# Nanobody substitutions against a PTS subunit IIA

The target is the PTS lactose/cellobiose transporter subunit IIA from Lentilactobacillus.

Target sequence: MDEEQITQVSMMMLTKSGNAKRELNQALDELSGDVIDGEQVIIHIQRAHELIIEAHKLQNTVIKNEPNVNYSMLLTHAQDTLMNVETIEFITKKLAKIEIHD

Starting nanobody, numbered sequentially along the chain: QVQLQESGGGLVQAGGSLRLSCAASGGNSVFAPMAWFRQAPGKAREFAAGIDLVYGRTDYEDSVKGRFTISRDNAKNTMYLQMNSLKPEDTAVYYCAAALFGEGSDIWSPSEFDYWGKGTQVTVSS

Structure prediction before any mutation:
Amino acid sequence: MDEEQITQVSMMMLTKSGNAKRELNQALDELSGDVIDGEQVIIHIQRAHELIIEAHKLQNTVIKNEPNVNYSMLLTHAQDTLMNVETIEFITKKLAKIEIHD
Amino acid sequence: QVQLQESGGGLVQAGGSLRLSCAASGGNSVFAPMAWFRQAPGKAREFAAGIDLVYGRTDYEDSVKGRFTISRDNAKNTMYLQMNSLKPEDTAVYYCAAALFGEGSDIWSPSEFDYWGKGTQVTVSS
Repeated sequence: MDEEQITQVSMMMLTKSGNAKRELNQALDELSGDVIDGEQVIIHIQRAHELIIEAHKLQNTVIKNEPNVNYSMLLTHAQDTLMNVETIEFITKKLAKIEIHD
Repeated sequence: QVQLQESGGGLVQAGGSLRLSCAASGGNSVFAPMAWFRQAPGKAREFAAGIDLVYGRTDYEDSVKGRFTISRDNAKNTMYLQMNSLKPEDTAVYYCAAALFGEGSDIWSPSEFDYWGKGTQVTVSS
């Protein structure tokens, strides 16, 4: 995998992660309202989860093909962003369980 | 607190039918996955049938496919398992399970479910 391909995968990971973060933000906005539509919360979180899975598949194409890949600032940024969005997903799911079922 | 209650179990002759119900109560009873698990004497609890309420997907363990039908009445917060053509090997305690989200690669794993009923006995005599 050449440098241009690593850049393309990194940008696709950032796009998937950004879209997942937007879905999680919409779930959090719903959870902060006076009347919570629990089905909408679930839909937004599921959409975010699917995007996170897609970003991980993209990351795996780099790791599988380049086990000792040279450092790339863009790839590192994309990996960090994906991990941050995963943390947001974890917290959002915990808040959803508290606000919907408690 | 969310609670699940099974009903409809009992003794039935082979070839007969039963309909199990799982009523959810307490809290805002919104769940993405719901499922029926069963545990035969001396065996591990196993998945029988599942329904994903957001996407409407249903899934069945191979040995019950075509004989069991899972469904839900959203207005009553109740899930059903219609069991037809019952066999002695269907004898088990049947458990209702639910979760807010489907997670992990095996969404029908028992570890993916947060809420469980106490179970209802189904006995199929030959």

All structures and binding outcomes here are computed predictions, not assay results.

## The CDR loops and the target's C-terminal region

Think of Y55E with L100I as a downgrade to predicted binding from the starting design, the first reference. In the reference, CDR2 Tyr55 hydrogen-bonds to target Glu50, and CDR3 Leu100 packs against target Ile42, Ala96, Lys97, Ile100 and His101. The mutant has no reliable pose. Charge repulsion from Glu50 or a poorly fitting branched isoleucine could be responsible.

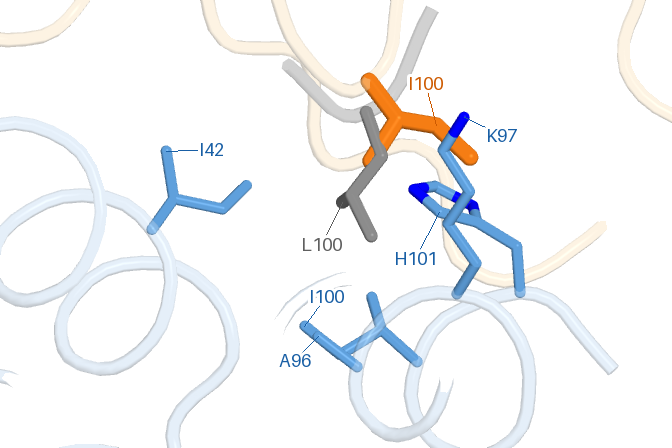
L100I beside target Ile42, Ala96, Lys97, Ile100 and His101, with the old side chain gray, the new one orange and target residues blue. These views use one predicted model apiece and draw its polar contacts as dashes; the discussion ignores those that don't recur across predictions.

Given S105D, the model expects essentially unaltered binding. Neither serine nor aspartate at this CDR3 position holds a steady target contact, so the starting design remains the reference.

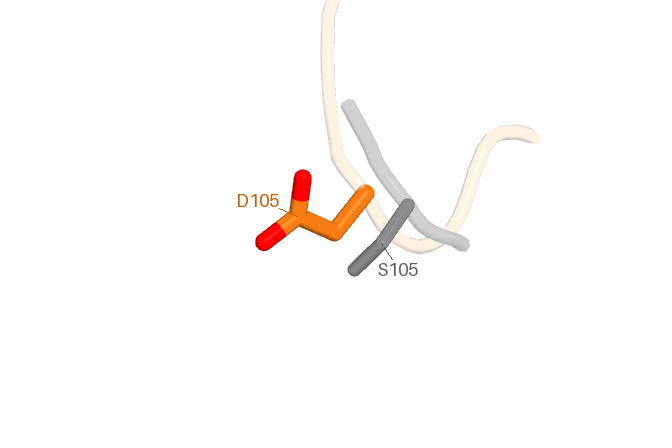
S105D, with no target residue near enough to draw.

The E112R mutant is predicted to bind about as well as the reference. Neither side chain at this CDR3 site engages the target, which probably explains why a charge reversal is tolerated, although binder Glu103 loses its packing on target Lys93.

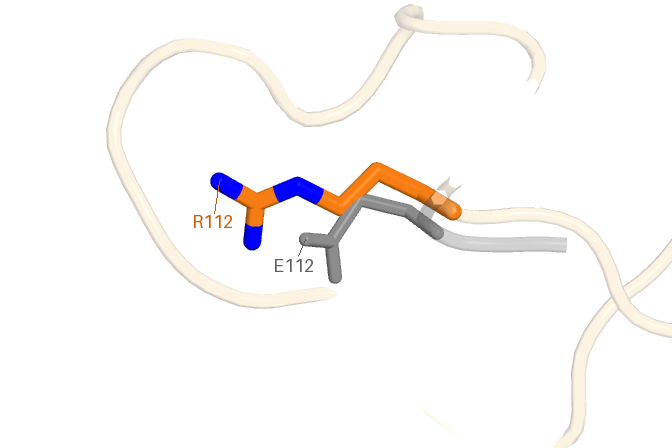
E112R, with no target residue in drawing range.

After F31Y with Y55R, predicted affinity is lower. CDR1 Phe31 packs on target His101 in the reference, but the mutant cannot be placed confidently. Both charges at position 55 have now accompanied a loss, so the tyrosine may matter in this pose, though neither mutant tests it alone.

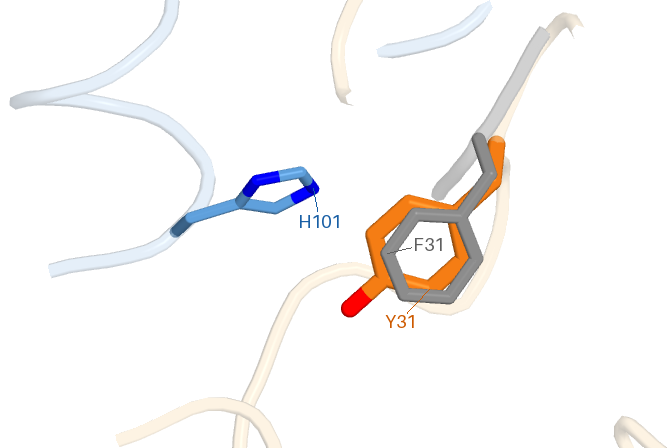
F31Y near target His101, with the mutant overlaid on the reference pose.

Think of L100P with E103R as a large downgrade to modelled binding. No dependable pose remains. Proline may distort CDR3 and remove the leucine's packing, while arginine puts a positive charge where Glu103 forms a salt bridge with target Lys93. Their effects cannot be separated.

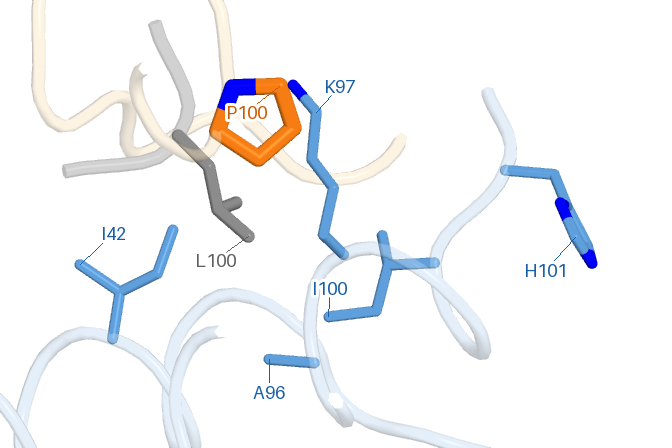
L100P among target Ile42, Ala96, Lys97, Ile100 and His101.

## The helix carrying target Gln46 and Glu50

Given D52L with G102L, the model expects greatly improved binding, and this mutant becomes the reference. CDR2 Asp52 has no steady contact, whereas Leu52 packs on target Gln46. CDR3 Gly102 only grazes Gln46, whereas Leu102 packs on target Gln46, His49 and Glu50 and makes a backbone hydrogen bond to Lys93.

The pose also shifts. Binder Leu53 and Val54 now pack on target Ile43, and Val54 gains a backbone hydrogen bond to Gln46, while binder Val2, Asn28 and Val30 give up contacts with target His101. The leucines plausibly help by covering the nonpolar parts of the helix's polar side chains, but neither can take the credit alone.

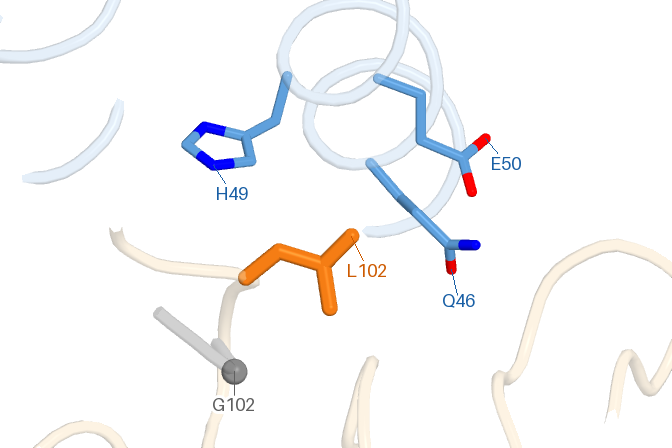
G102L against target Gln46, His49 and Glu50.

The S109P mutant is predicted to be a much worse binder than this reference. Neither residue touches the target steadily, yet binder Leu102 loses its packing on target Gln46 and His49, and binder Val54 loses its hydrogen bond to Gln46. Proline may reshape CDR3 and disturb the interface from a distance.

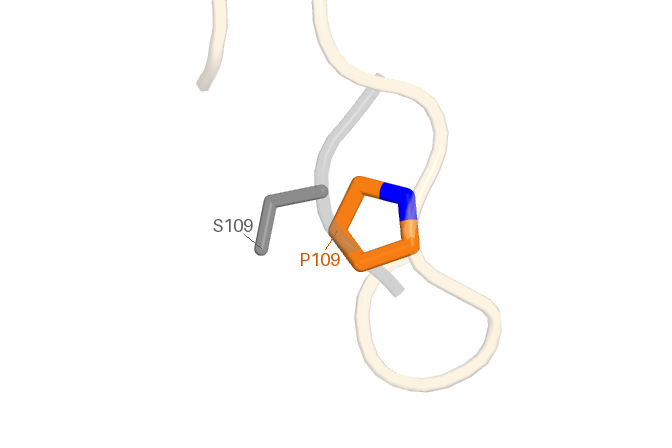
S109P, with no target residue close enough to show.

After R57P, computed affinity is far lower. In the reference, CDR2 Arg57 forms a salt bridge with target Glu50, and the mutant has no trustworthy pose. Proline both removes the charge and constrains the backbone, and either could be costly.

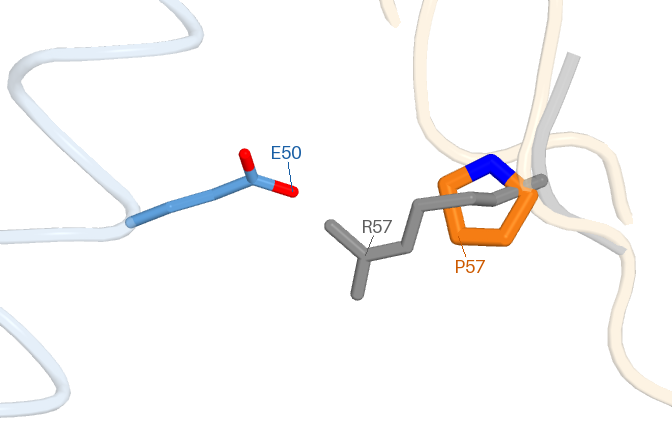
R57P near target Glu50, with the mutant superimposed on the reference pose.

Think of G104S as a downgrade to predicted binding. The backbone hydrogen bond from this CDR3 position to target His49 survives. Binder Leu102 even gains one to His49, and binder Ser105 packs on target Ile53. The contacts do not explain the loss, though the loop may need glycine's flexibility.

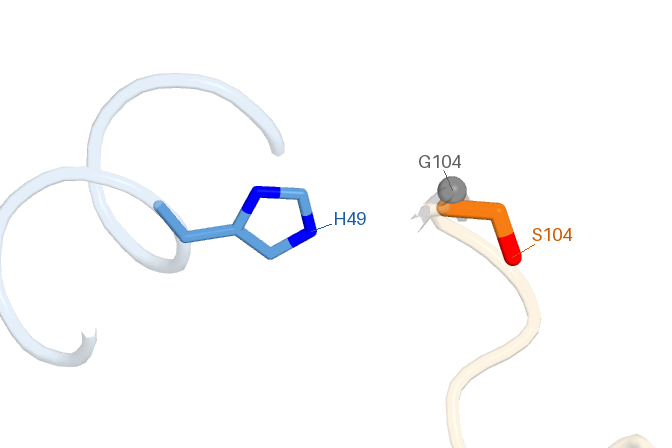
G104S beside target His49.

Given V54I, the model expects sharply diminished binding. Binder Val54 packs on target Ile43 and Gln46 and makes a backbone hydrogen bond to Gln46, but the mutant finds no convincing pose. Isoleucine adds just one carbon, which suggests a very tight fit.

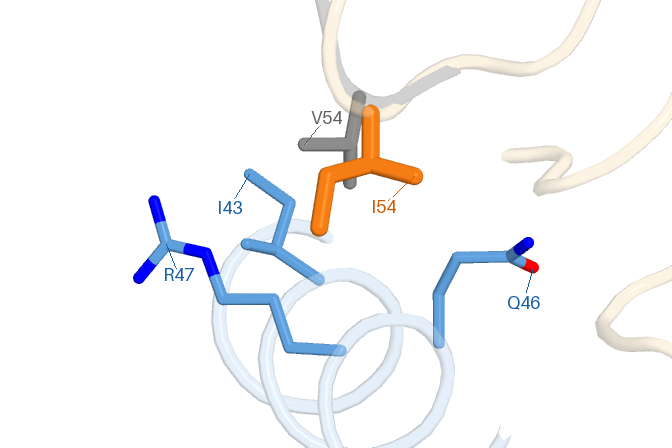
V54I next to target Ile43, Gln46 and Arg47.

## Across the two target helices

The mutant combining F101V and E103Q is a much worse binder than the reference in the model. CDR3 Phe101 spans both helices, packing on target Ile45, Lys93, Ala96 and Lys97, while the smaller valine reaches only Ile45 and Lys93. Neutral Gln103 loses the salt bridge to Lys93 and merely brushes target His49, Lys93 and Lys97. Binder Asn28, Val30 and Phe31 regain contacts with target His101, hinting at a drift toward the starting pose. Both substitutions may contribute.

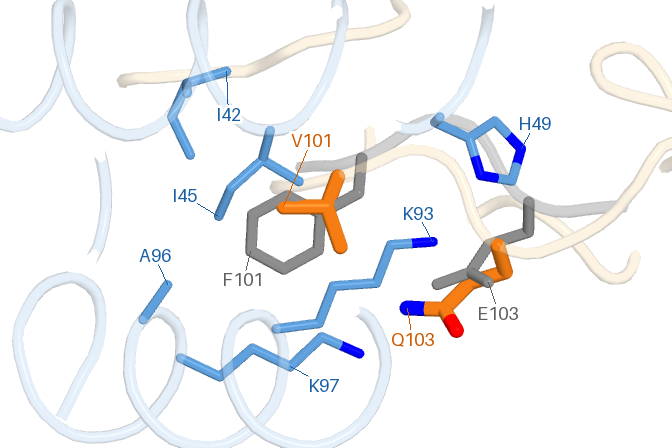
F101V and E103Q with target Ile42, Ile45, His49, Lys93, Ala96 and Lys97.

After R57K, predicted affinity is about the same, and the reference keeps Arg57. Lysine preserves the salt bridge to target Glu50. Together with R57P, this suggests that either long, positive side chain serves here.

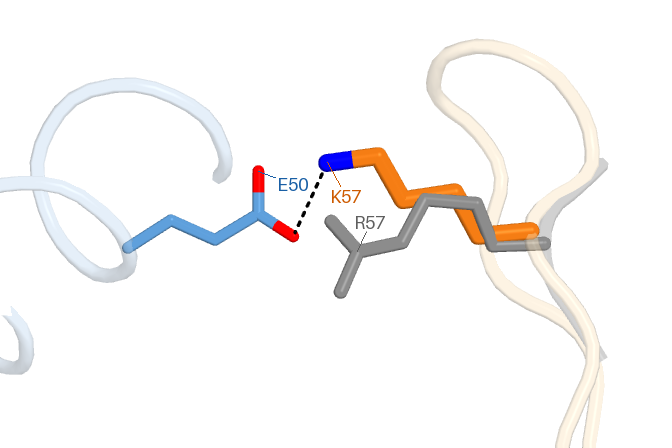
R57K facing target Glu50.

Think of A32R as a severe downgrade to computed binding. CDR1 Ala32 packs on target Gln46, and with arginine the model cannot settle on a pose. The long side chain probably lacks room.

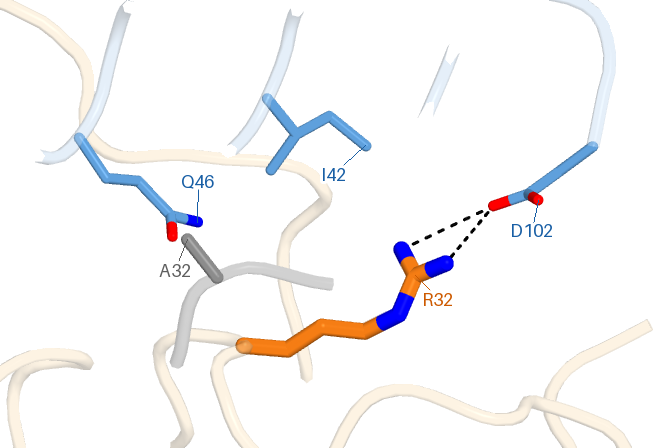
A32R near target Ile42, Gln46 and Asp102.

Given L102R, the model expects greatly diminished binding. Binder Leu102 lies against target Gln46, His49 and Glu50, and the mutant has no reliable pose. Although arginine could in principle pair with Glu50, the site appears to prefer compact nonpolar packing. Nearby target Lys93 may also disfavor the charge.

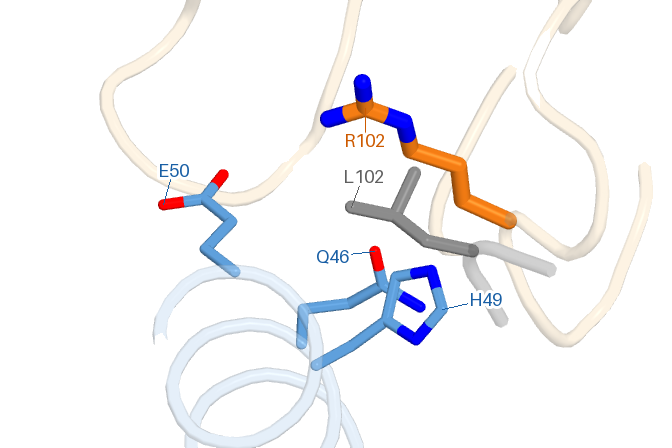
L102R at target Gln46, His49 and Glu50.

## The edge and middle of the interface

The S105D mutant, now made in the two-leucine background, is predicted to be a better binder and becomes the reference. Binder Ser105 only skims target Ile53, whereas Asp105 packs on target His56 and hydrogen-bonds to it. A carboxylate is a good partner for a histidine ring. The same substitution is neutral in the starting design, so the shifted pose probably brings His56 within reach.

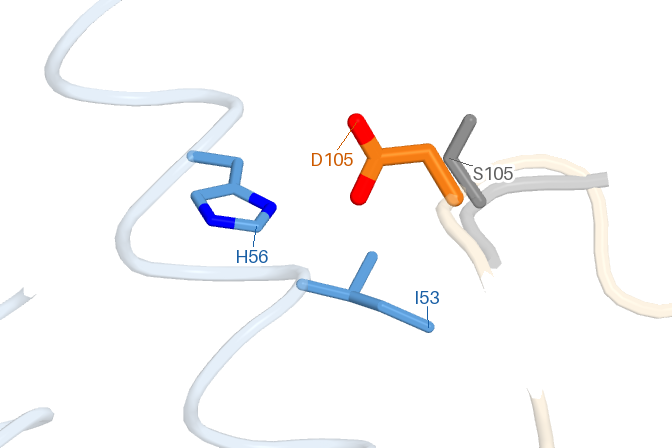
S105D near target Ile53 and His56.

After F101E, modelled affinity is much lower. The mutant cannot be docked confidently. Glutamate could pair with target Lys93 or Lys97, but it replaces the ring that covers Ile45, Ala96 and the lysines' hydrocarbon stems. As with the valine-containing mutant, the result points to a need for a large hydrophobic group.

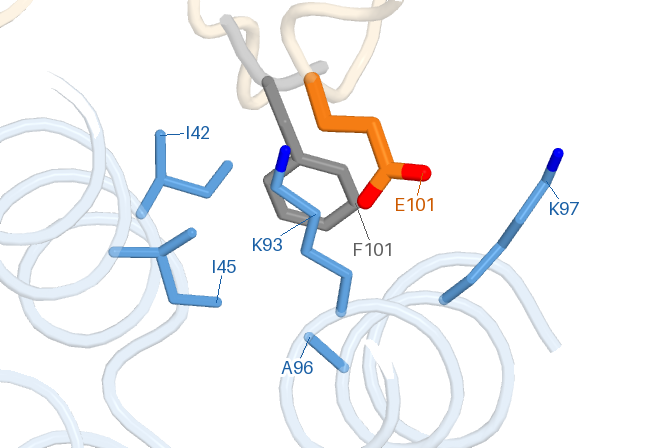
F101E among target Ile42, Ile45, Lys93, Ala96 and Lys97.

Think of A32F as a large downgrade to predicted binding. In this reference, binder Ala32 makes only faint contact with target Ile42 and Gln46, yet phenylalanine leaves no credible pose. A charged and an aromatic replacement both fare badly, so bulk is the likely problem.

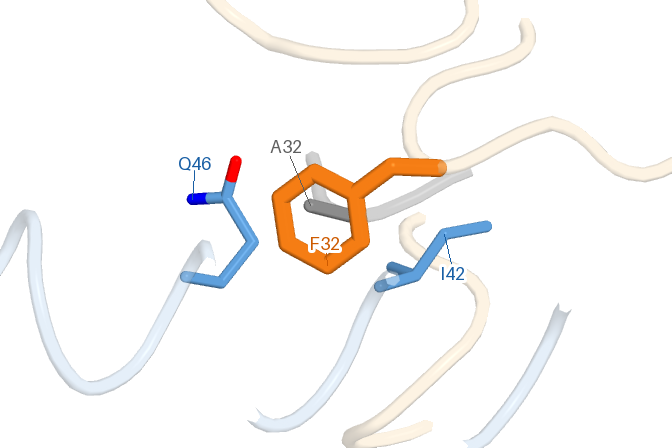
A32F beside target Ile42 and Gln46.

## What the target favors

The best design carries D52L, G102L and S105D. Its predicted binding is far better than that of the starting nanobody, and its interface is modelled with confidence.

Final sequence: QVQLQESGGGLVQAGGSLRLSCAASGGNSVFAPMAWFRQAPGKAREFAAGILLVYGRTDYEDSVKGRFTISRDNAKNTMYLQMNSLKPEDTAVYYCAAALFLEGDDIWSPSEFDYWGKGTQVTVSS

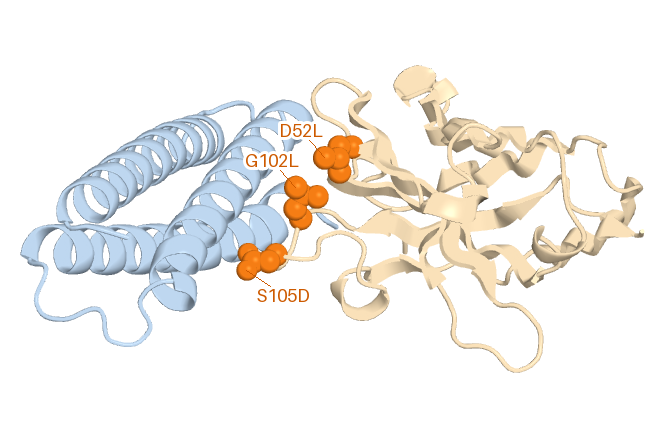
The final complex, with the target pale blue, the binder pale orange and the side chains that differ from the start as orange spheres.

The predictions favor a hydrophobic core along the target helix from Ile42 to Glu50. On the binder, that means leucines at 52 and 102 around target Gln46, Leu53 and a snug Val54 against target Ile43, and an aromatic Phe101 reaching from target Ile45 to Lys93, Ala96 and Lys97. Binder Asn28, Leu100 and Tyr115 add contacts near target His101.

Around this core, the predictions favor matched polar partners: binder arginine or lysine at 57 for target Glu50, Glu103 for target Lys93, and Asp105 for target His56 when the pose allows it. Binder position 32 is best kept small, and 104 as glycine.

The predictions disfavor extra bulk at binder positions 32 and 54, the charged replacements tried at 101 and 102, and proline at 57, at 109 and possibly at 100. Even a residue with no target contact may be needed to hold a loop in shape.